# A minibinder for a collagen triple helix repeat-containing protein from Bacteroidota

Target sequence: MKRLFNLILAINLIFLGSCSFNGQDGAPGPQGPRGPQGPAGQNGQDGQEAFVFEYVDLTFSSGNEYSLLLELPNDFEMLESDVVLVYFLYDYFEDEDLDLWRALPQTEFTDFGTLIYNYDFTRFDVNLFMDGNFDLNLLGARFTDNWIARVVVVPGQFTNSRATNPVDYKDYNAVIEYYNISEEHVVTVK

Starting binder: MKPLITREEFLAIVRAVNKYKEALRDRIDALEDPPEDLVEEYNIVDDILEAMEAYYGEYYAGMEQ

The structures and binding outcomes described here were computational predictions, and none was measured.

## Helix 1 and the target's loops

The first variant changed binder Lys21 to Phe and Ile44 to Thr. Lys21 had only grazed the target around Ala141 and Asp145, and Ile44 had no steady contact. The variant scored below its parent, the starting design. Phe21 rested on target Ala141, but the binder shifted and its Arg25 lost hydrogen bonds to target Thr59 and Asn146, probably a poor exchange.

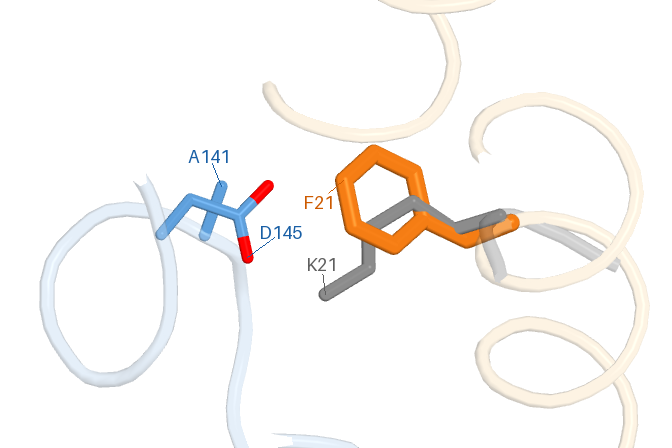
Lys21 to Phe near target Ala141 and Asp145, with the old side chain gray, the new one orange and target residues blue. Here and below, any dashes link polar atoms that lie close in one sampled model; the discussion ignores those that don't recur across predictions.

Next came Glu22 to Tyr, Tyr56 to Asn and Gly57 to Asn. Glu22 had hydrogen-bonded to target Ser62, Tyr56 had lain against target Asp111 and Phe112, and Gly57 had brushed Asp111. By the model, this variant was far less likely to bind. It had no reliable pose, perhaps because a polar and an aromatic anchor were altered together.

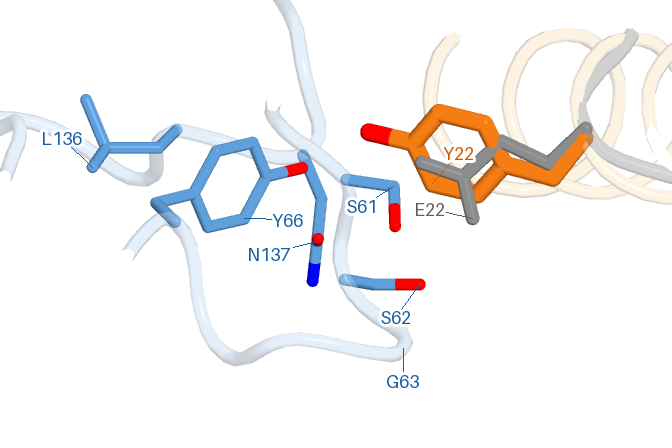
Glu22 to Tyr, laid onto the parent's pose near target Ser61 and Ser62.

Another variant combined Lys21 to His, Ile28 to Val and Glu53 to Asp. Ile28 had no steady partner, whereas Glu53 had paired with target Arg142 and hydrogen-bonded to the backbone of target Asp111. The replacements were expected to hurt greatly, and the binder could not be placed with confidence. Aspartate's shorter reach may have contributed.

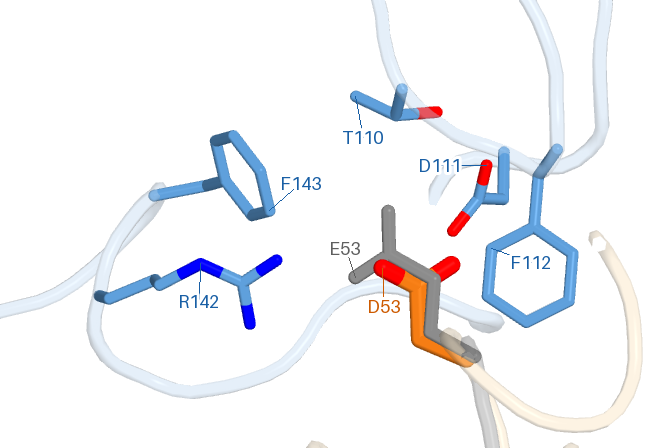
Glu53 to Asp, laid onto the parent's pose near target Asp111, Phe112 and Arg142.

Lys21 to Arg was then tried with Ile44 to Arg and Glu50 to Asp. Of the old residues, only Glu50 had a steady contact, lying against target Arg142. This variant scored above the parent and replaced it. Arg21 lay along target Gly140 and Ala141 and formed a salt bridge with Asp145. Binder Asp50 formed one with target Arg142, while Arg44 found no partner. Better charge pairing was a plausible reason, though neither bridge was tested alone.

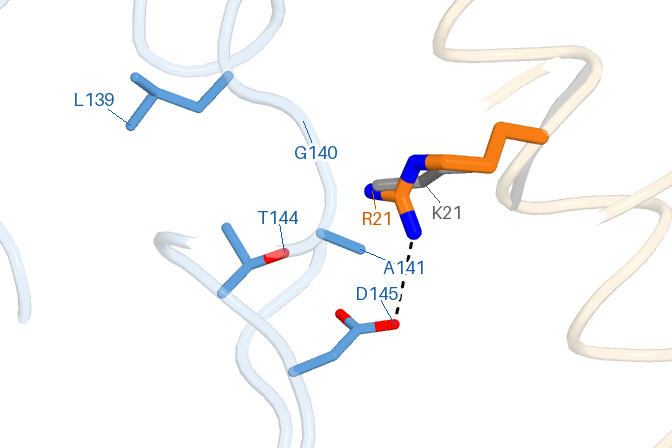
Lys21 to Arg beside target Gly140, Ala141 and Asp145.

## The flanks of the interface

One variant carried Arg15 to Tyr, Pro34 to Asp and Tyr56 to Lys. Arg15 had formed a salt bridge with target Asp135, Tyr56 had covered target Phe112, and Pro34 had no steady contact. The combination was expected to reduce affinity sharply. No dependable pose emerged, plausibly because both a charge pair and aromatic packing were removed.

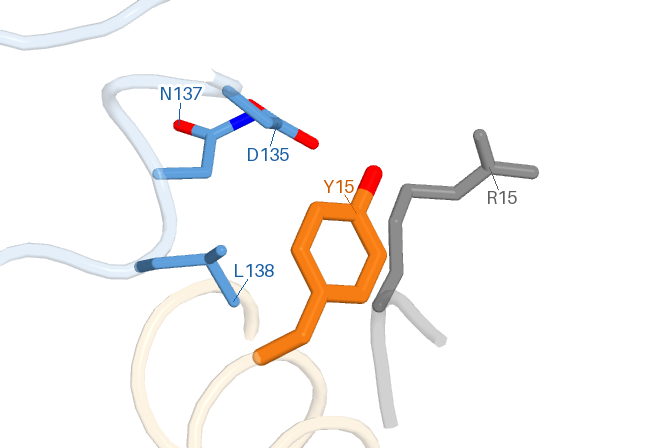
Arg15 to Tyr near target Asp135, Asn137 and Leu138.

Asn43 to Tyr was paired with Ala54 to Pro. Asn43 had no lasting contact, and Ala54 had only skimmed target Asp111. The pair was expected to help, and the variant became the parent. Tyr43 settled against target Leu7, Ala10 and Ile11, a nonpolar surface suited to an aromatic ring. This new packing was the likelier cause, since Pro54 still only skimmed the target, but the replacements were not separated.

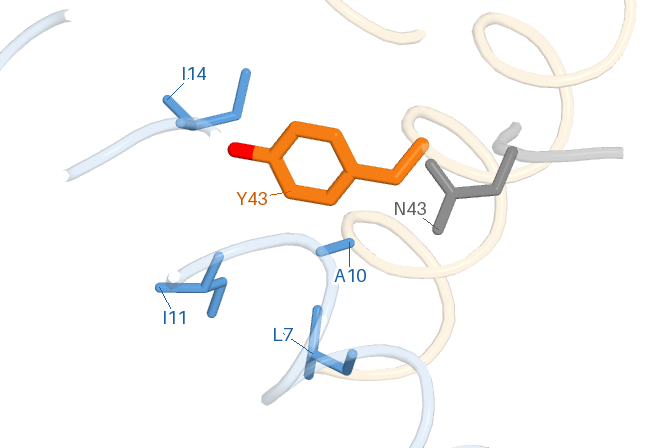
Asn43 to Tyr beside target Leu7, Ala10 and Ile11.

## Around target Phe112, Asp135 and Arg142

The next variant changed Arg21 to Phe, Glu40 to His and Glu53 to Ser. In the parent, Arg21 had bonded to target Thr144 and Asp145, Glu53 had paired with target Arg142, and Glu40 had no steady partner. The variant scored far below the parent. In a shifted pose, Phe21 touched only target Ala141, and Ser53 hydrogen-bonded to target Asp111. These neutral side chains could not supply the lost salt bridges, which probably mattered.

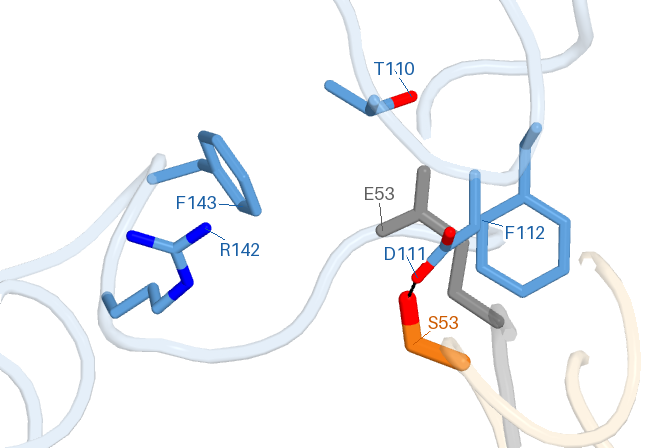
Glu53 to Ser near target Asp111, Phe112 and Arg142.

Glu40 to Arg, away from any steady contact, accompanied Tyr56 to Trp, at target Asp111 and Phe112. The model judged binding much less likely and gave no confident placement. The larger ring may have fitted poorly, although the charge reversal could also have contributed.

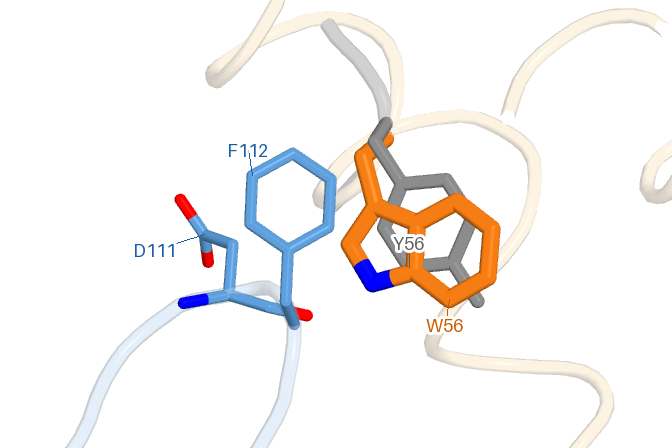
Tyr56 to Trp, laid onto the parent's pose beside target Asp111 and Phe112.

Arg15 to Met and Arg21 to Gly replaced the partners of target Asp135 and Asp145, respectively. They were expected to hurt severely, and the pose became uncertain. Neither new residue could pair with a carboxylate, and glycine may also have loosened helix 1.

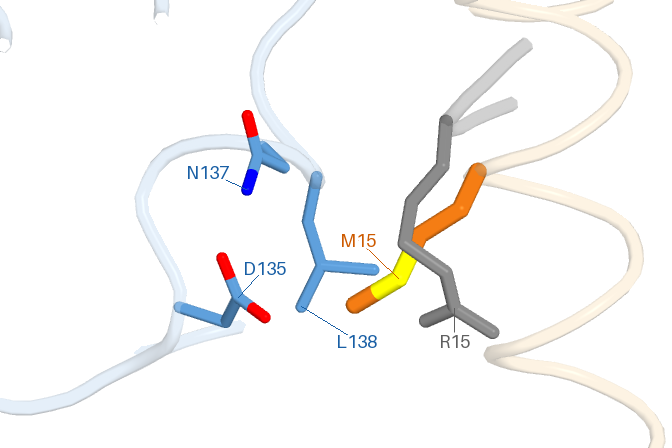
Arg15 to Met near target Asp135, Asn137 and Leu138.

Asp50 to His and Glu53 to Asp altered residues that had both formed salt bridges with target Arg142. This variant scored far below the parent. His50 hydrogen-bonded to that arginine and Asp53 kept its bridge, but the binder moved. Asp53 lacked the backbone bond to target Asp111 while staying near its negative charge, suggesting that glutamate's extra length was useful.

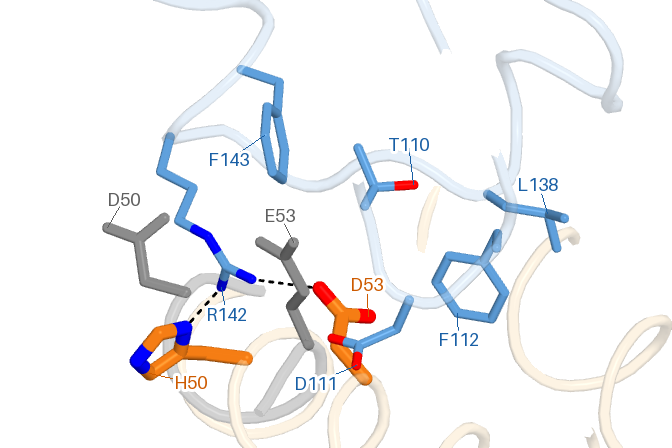
Glu53 to Asp and Asp50 to His near target Asp111, Phe112 and Arg142.

## Along helix 2

Glu36 to Asp, Tyr42 to Ala and Tyr56 to Met came together. Glu36 had no steady contact, Tyr42 had hydrogen-bonded to target Asp145, and Tyr56 had rested on target Asp111 and Phe112. A large reduction in affinity was expected. Met56 kept those neighbors, but Ala42 made no contact, and in the shifted pose binder Arg15 lost its bridge to target Asp135. Either tyrosine may have helped hold the binder in register.

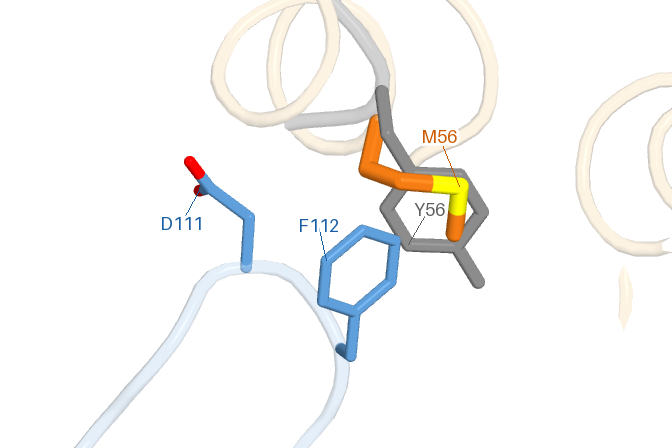
Tyr56 to Met beside target Asp111 and Phe112.

Glu36 to Asp was tried again with Glu40 to Asp, both at positions without steady target contacts. The variant scored about level with the parent, which was retained. Both aspartates preserved the charge and stayed unengaged, suggesting that Asp36 had contributed little to the preceding decline.

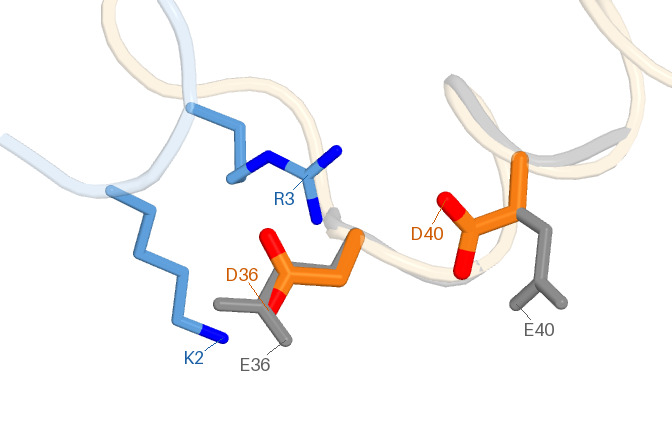
Glu40 to Asp and Glu36 to Asp, with target Lys2 and Arg3.

## Helix 1 and the connecting loop

Arg15 to Lys was combined with Leu49 to Ser. Arg15 had paired with target Asp135 and lain against Asn137 and Leu138, while Leu49 had touched target Gly140. By the model, this variant was more likely to bind, and it became the parent. Lys15 kept the salt bridge, and Ser49 made only glancing contact. Binder Asn18 and Arg21 gained hydrogen bonds to the backbone of target Leu138 and Leu139, respectively. Helix 1 may have seated better, through either replacement or both.

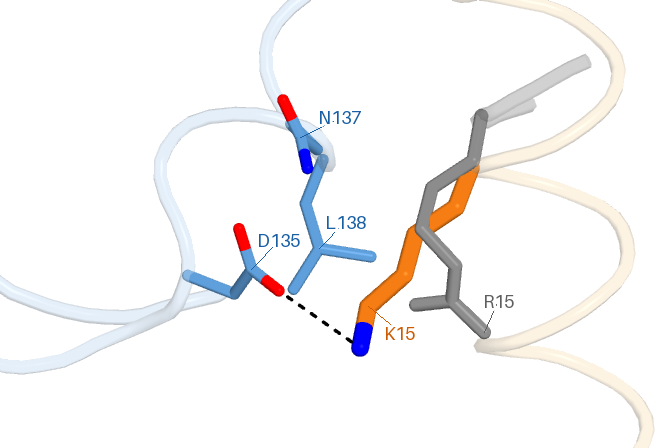
Arg15 to Lys beside target Asp135, Asn137 and Leu138.

Arg21 to Phe returned alongside Leu31 to Ser. Arg21 had bonded to the backbone of target Leu139, and Leu31 had no steady contact. The pair was expected to hurt greatly. Phe21 again touched only target Ala141, and the displaced binder lost the hold of its Glu22 on target Ser61 and Ser62. Every Phe21 variant had shifted, suggesting that a rigid ring unable to donate hydrogen bonds suited this site poorly.

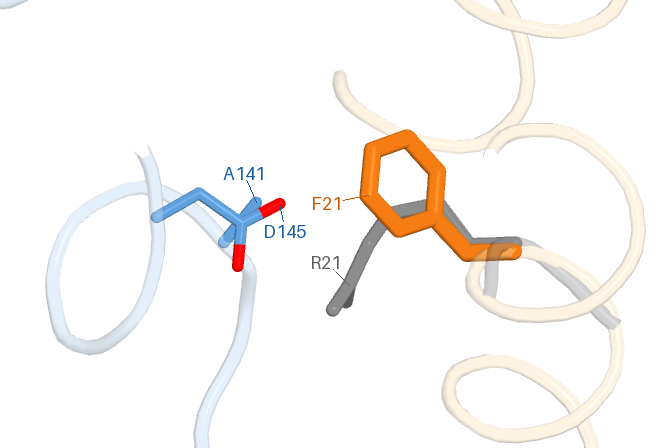
Arg21 to Phe near target Ala141 and Asp145.

A further variant changed Arg25 to Glu, Leu31 to Trp and Pro34 to Asn. Arg25 had bonded to target Thr59, Asp145 and Asn146, Pro34 now touched target Phe5, and Leu31 had no steady partner. The variant scored below the parent. The pose moved, Glu25 faced the like charge of target Asp145, and neither Trp31 nor Asn34 engaged the target. Repulsion in place of a polar network was the likely cost.

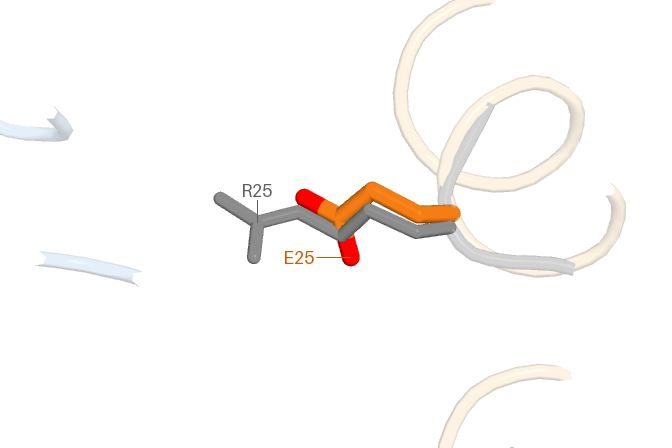
Arg25 to Glu, with no target residue close enough to be drawn.

Leu11 to Tyr was paired with Lys15 to Glu. Leu11 had nestled against target Phe112 and Leu138, and Lys15 had paired with target Asp135. These replacements were expected to reduce affinity greatly. Tyr11 kept the same neighbors in a shifted pose, but Glu15 placed a negative charge beside target Asp135. Repulsion seemed the likelier cause, although tyrosine's bulk could not be excluded.

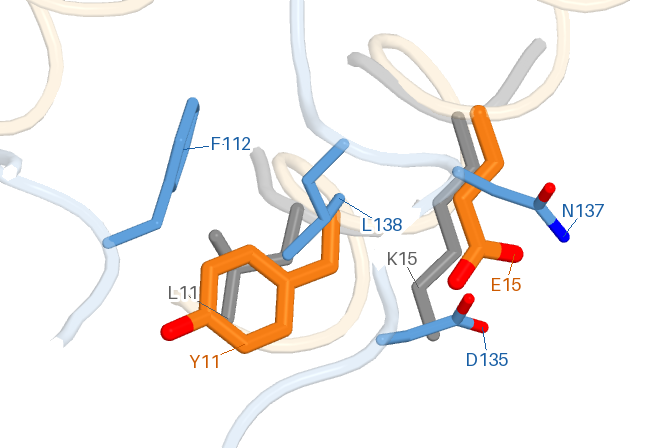
Lys15 to Glu and Leu11 to Tyr near target Phe112, Asp135 and Leu138.

## The assembled interface

The best design carried Arg15 to Lys, Lys21 to Arg, Asn43 to Tyr, Ile44 to Arg, Leu49 to Ser, Glu50 to Asp and Ala54 to Pro. It scored far above the starting design, with a confidently predicted interface.

Final binder: MKPLITREEFLAIVKAVNKYREALRDRIDALEDPPEDLVEEYYRVDDISDAMEPYYGEYYAGMEQ

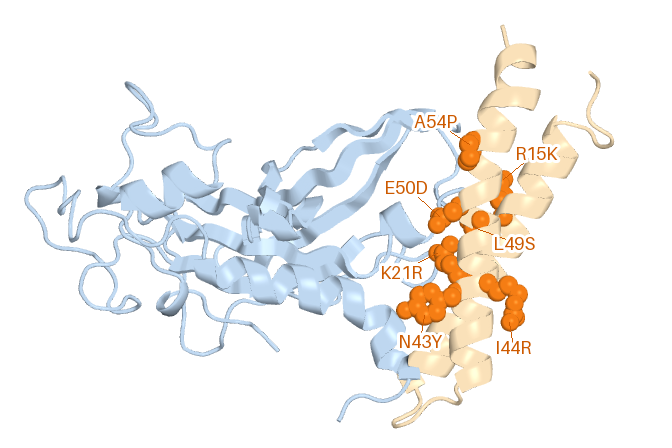
The final complex, with the target pale blue, the binder pale orange and side chains that differ from the start as orange spheres.

Because replacements came in groups, preferences at single positions remained inferences. On helix 1, the predictions favored a positive residue at 15 for target Asp135, and arginines at 21 and 25 for the target's Leu139 backbone and Asp145, respectively. Binder Asn18 and Glu22 supplied hydrogen bonds to the target's Asn137 to Leu139 backbone and to its Ser62. Nonpolar Leu11 and Val14 covered target Phe112 and Leu138.

On helix 2, the predictions favored a full-length glutamate at 53, spanning target Arg142 and the Asp111 backbone. They also favored tyrosines at 42, 43 and 56, facing target Asp145, Leu7 and Phe112, respectively. Binder Asp46 held the backbone of target Ala141.

The predictions argued against neutral or acidic residues at binder position 15, an acid at 25, a ring or glycine at 21, a shorter side chain at 53, and replacing Tyr56, even with another aromatic residue.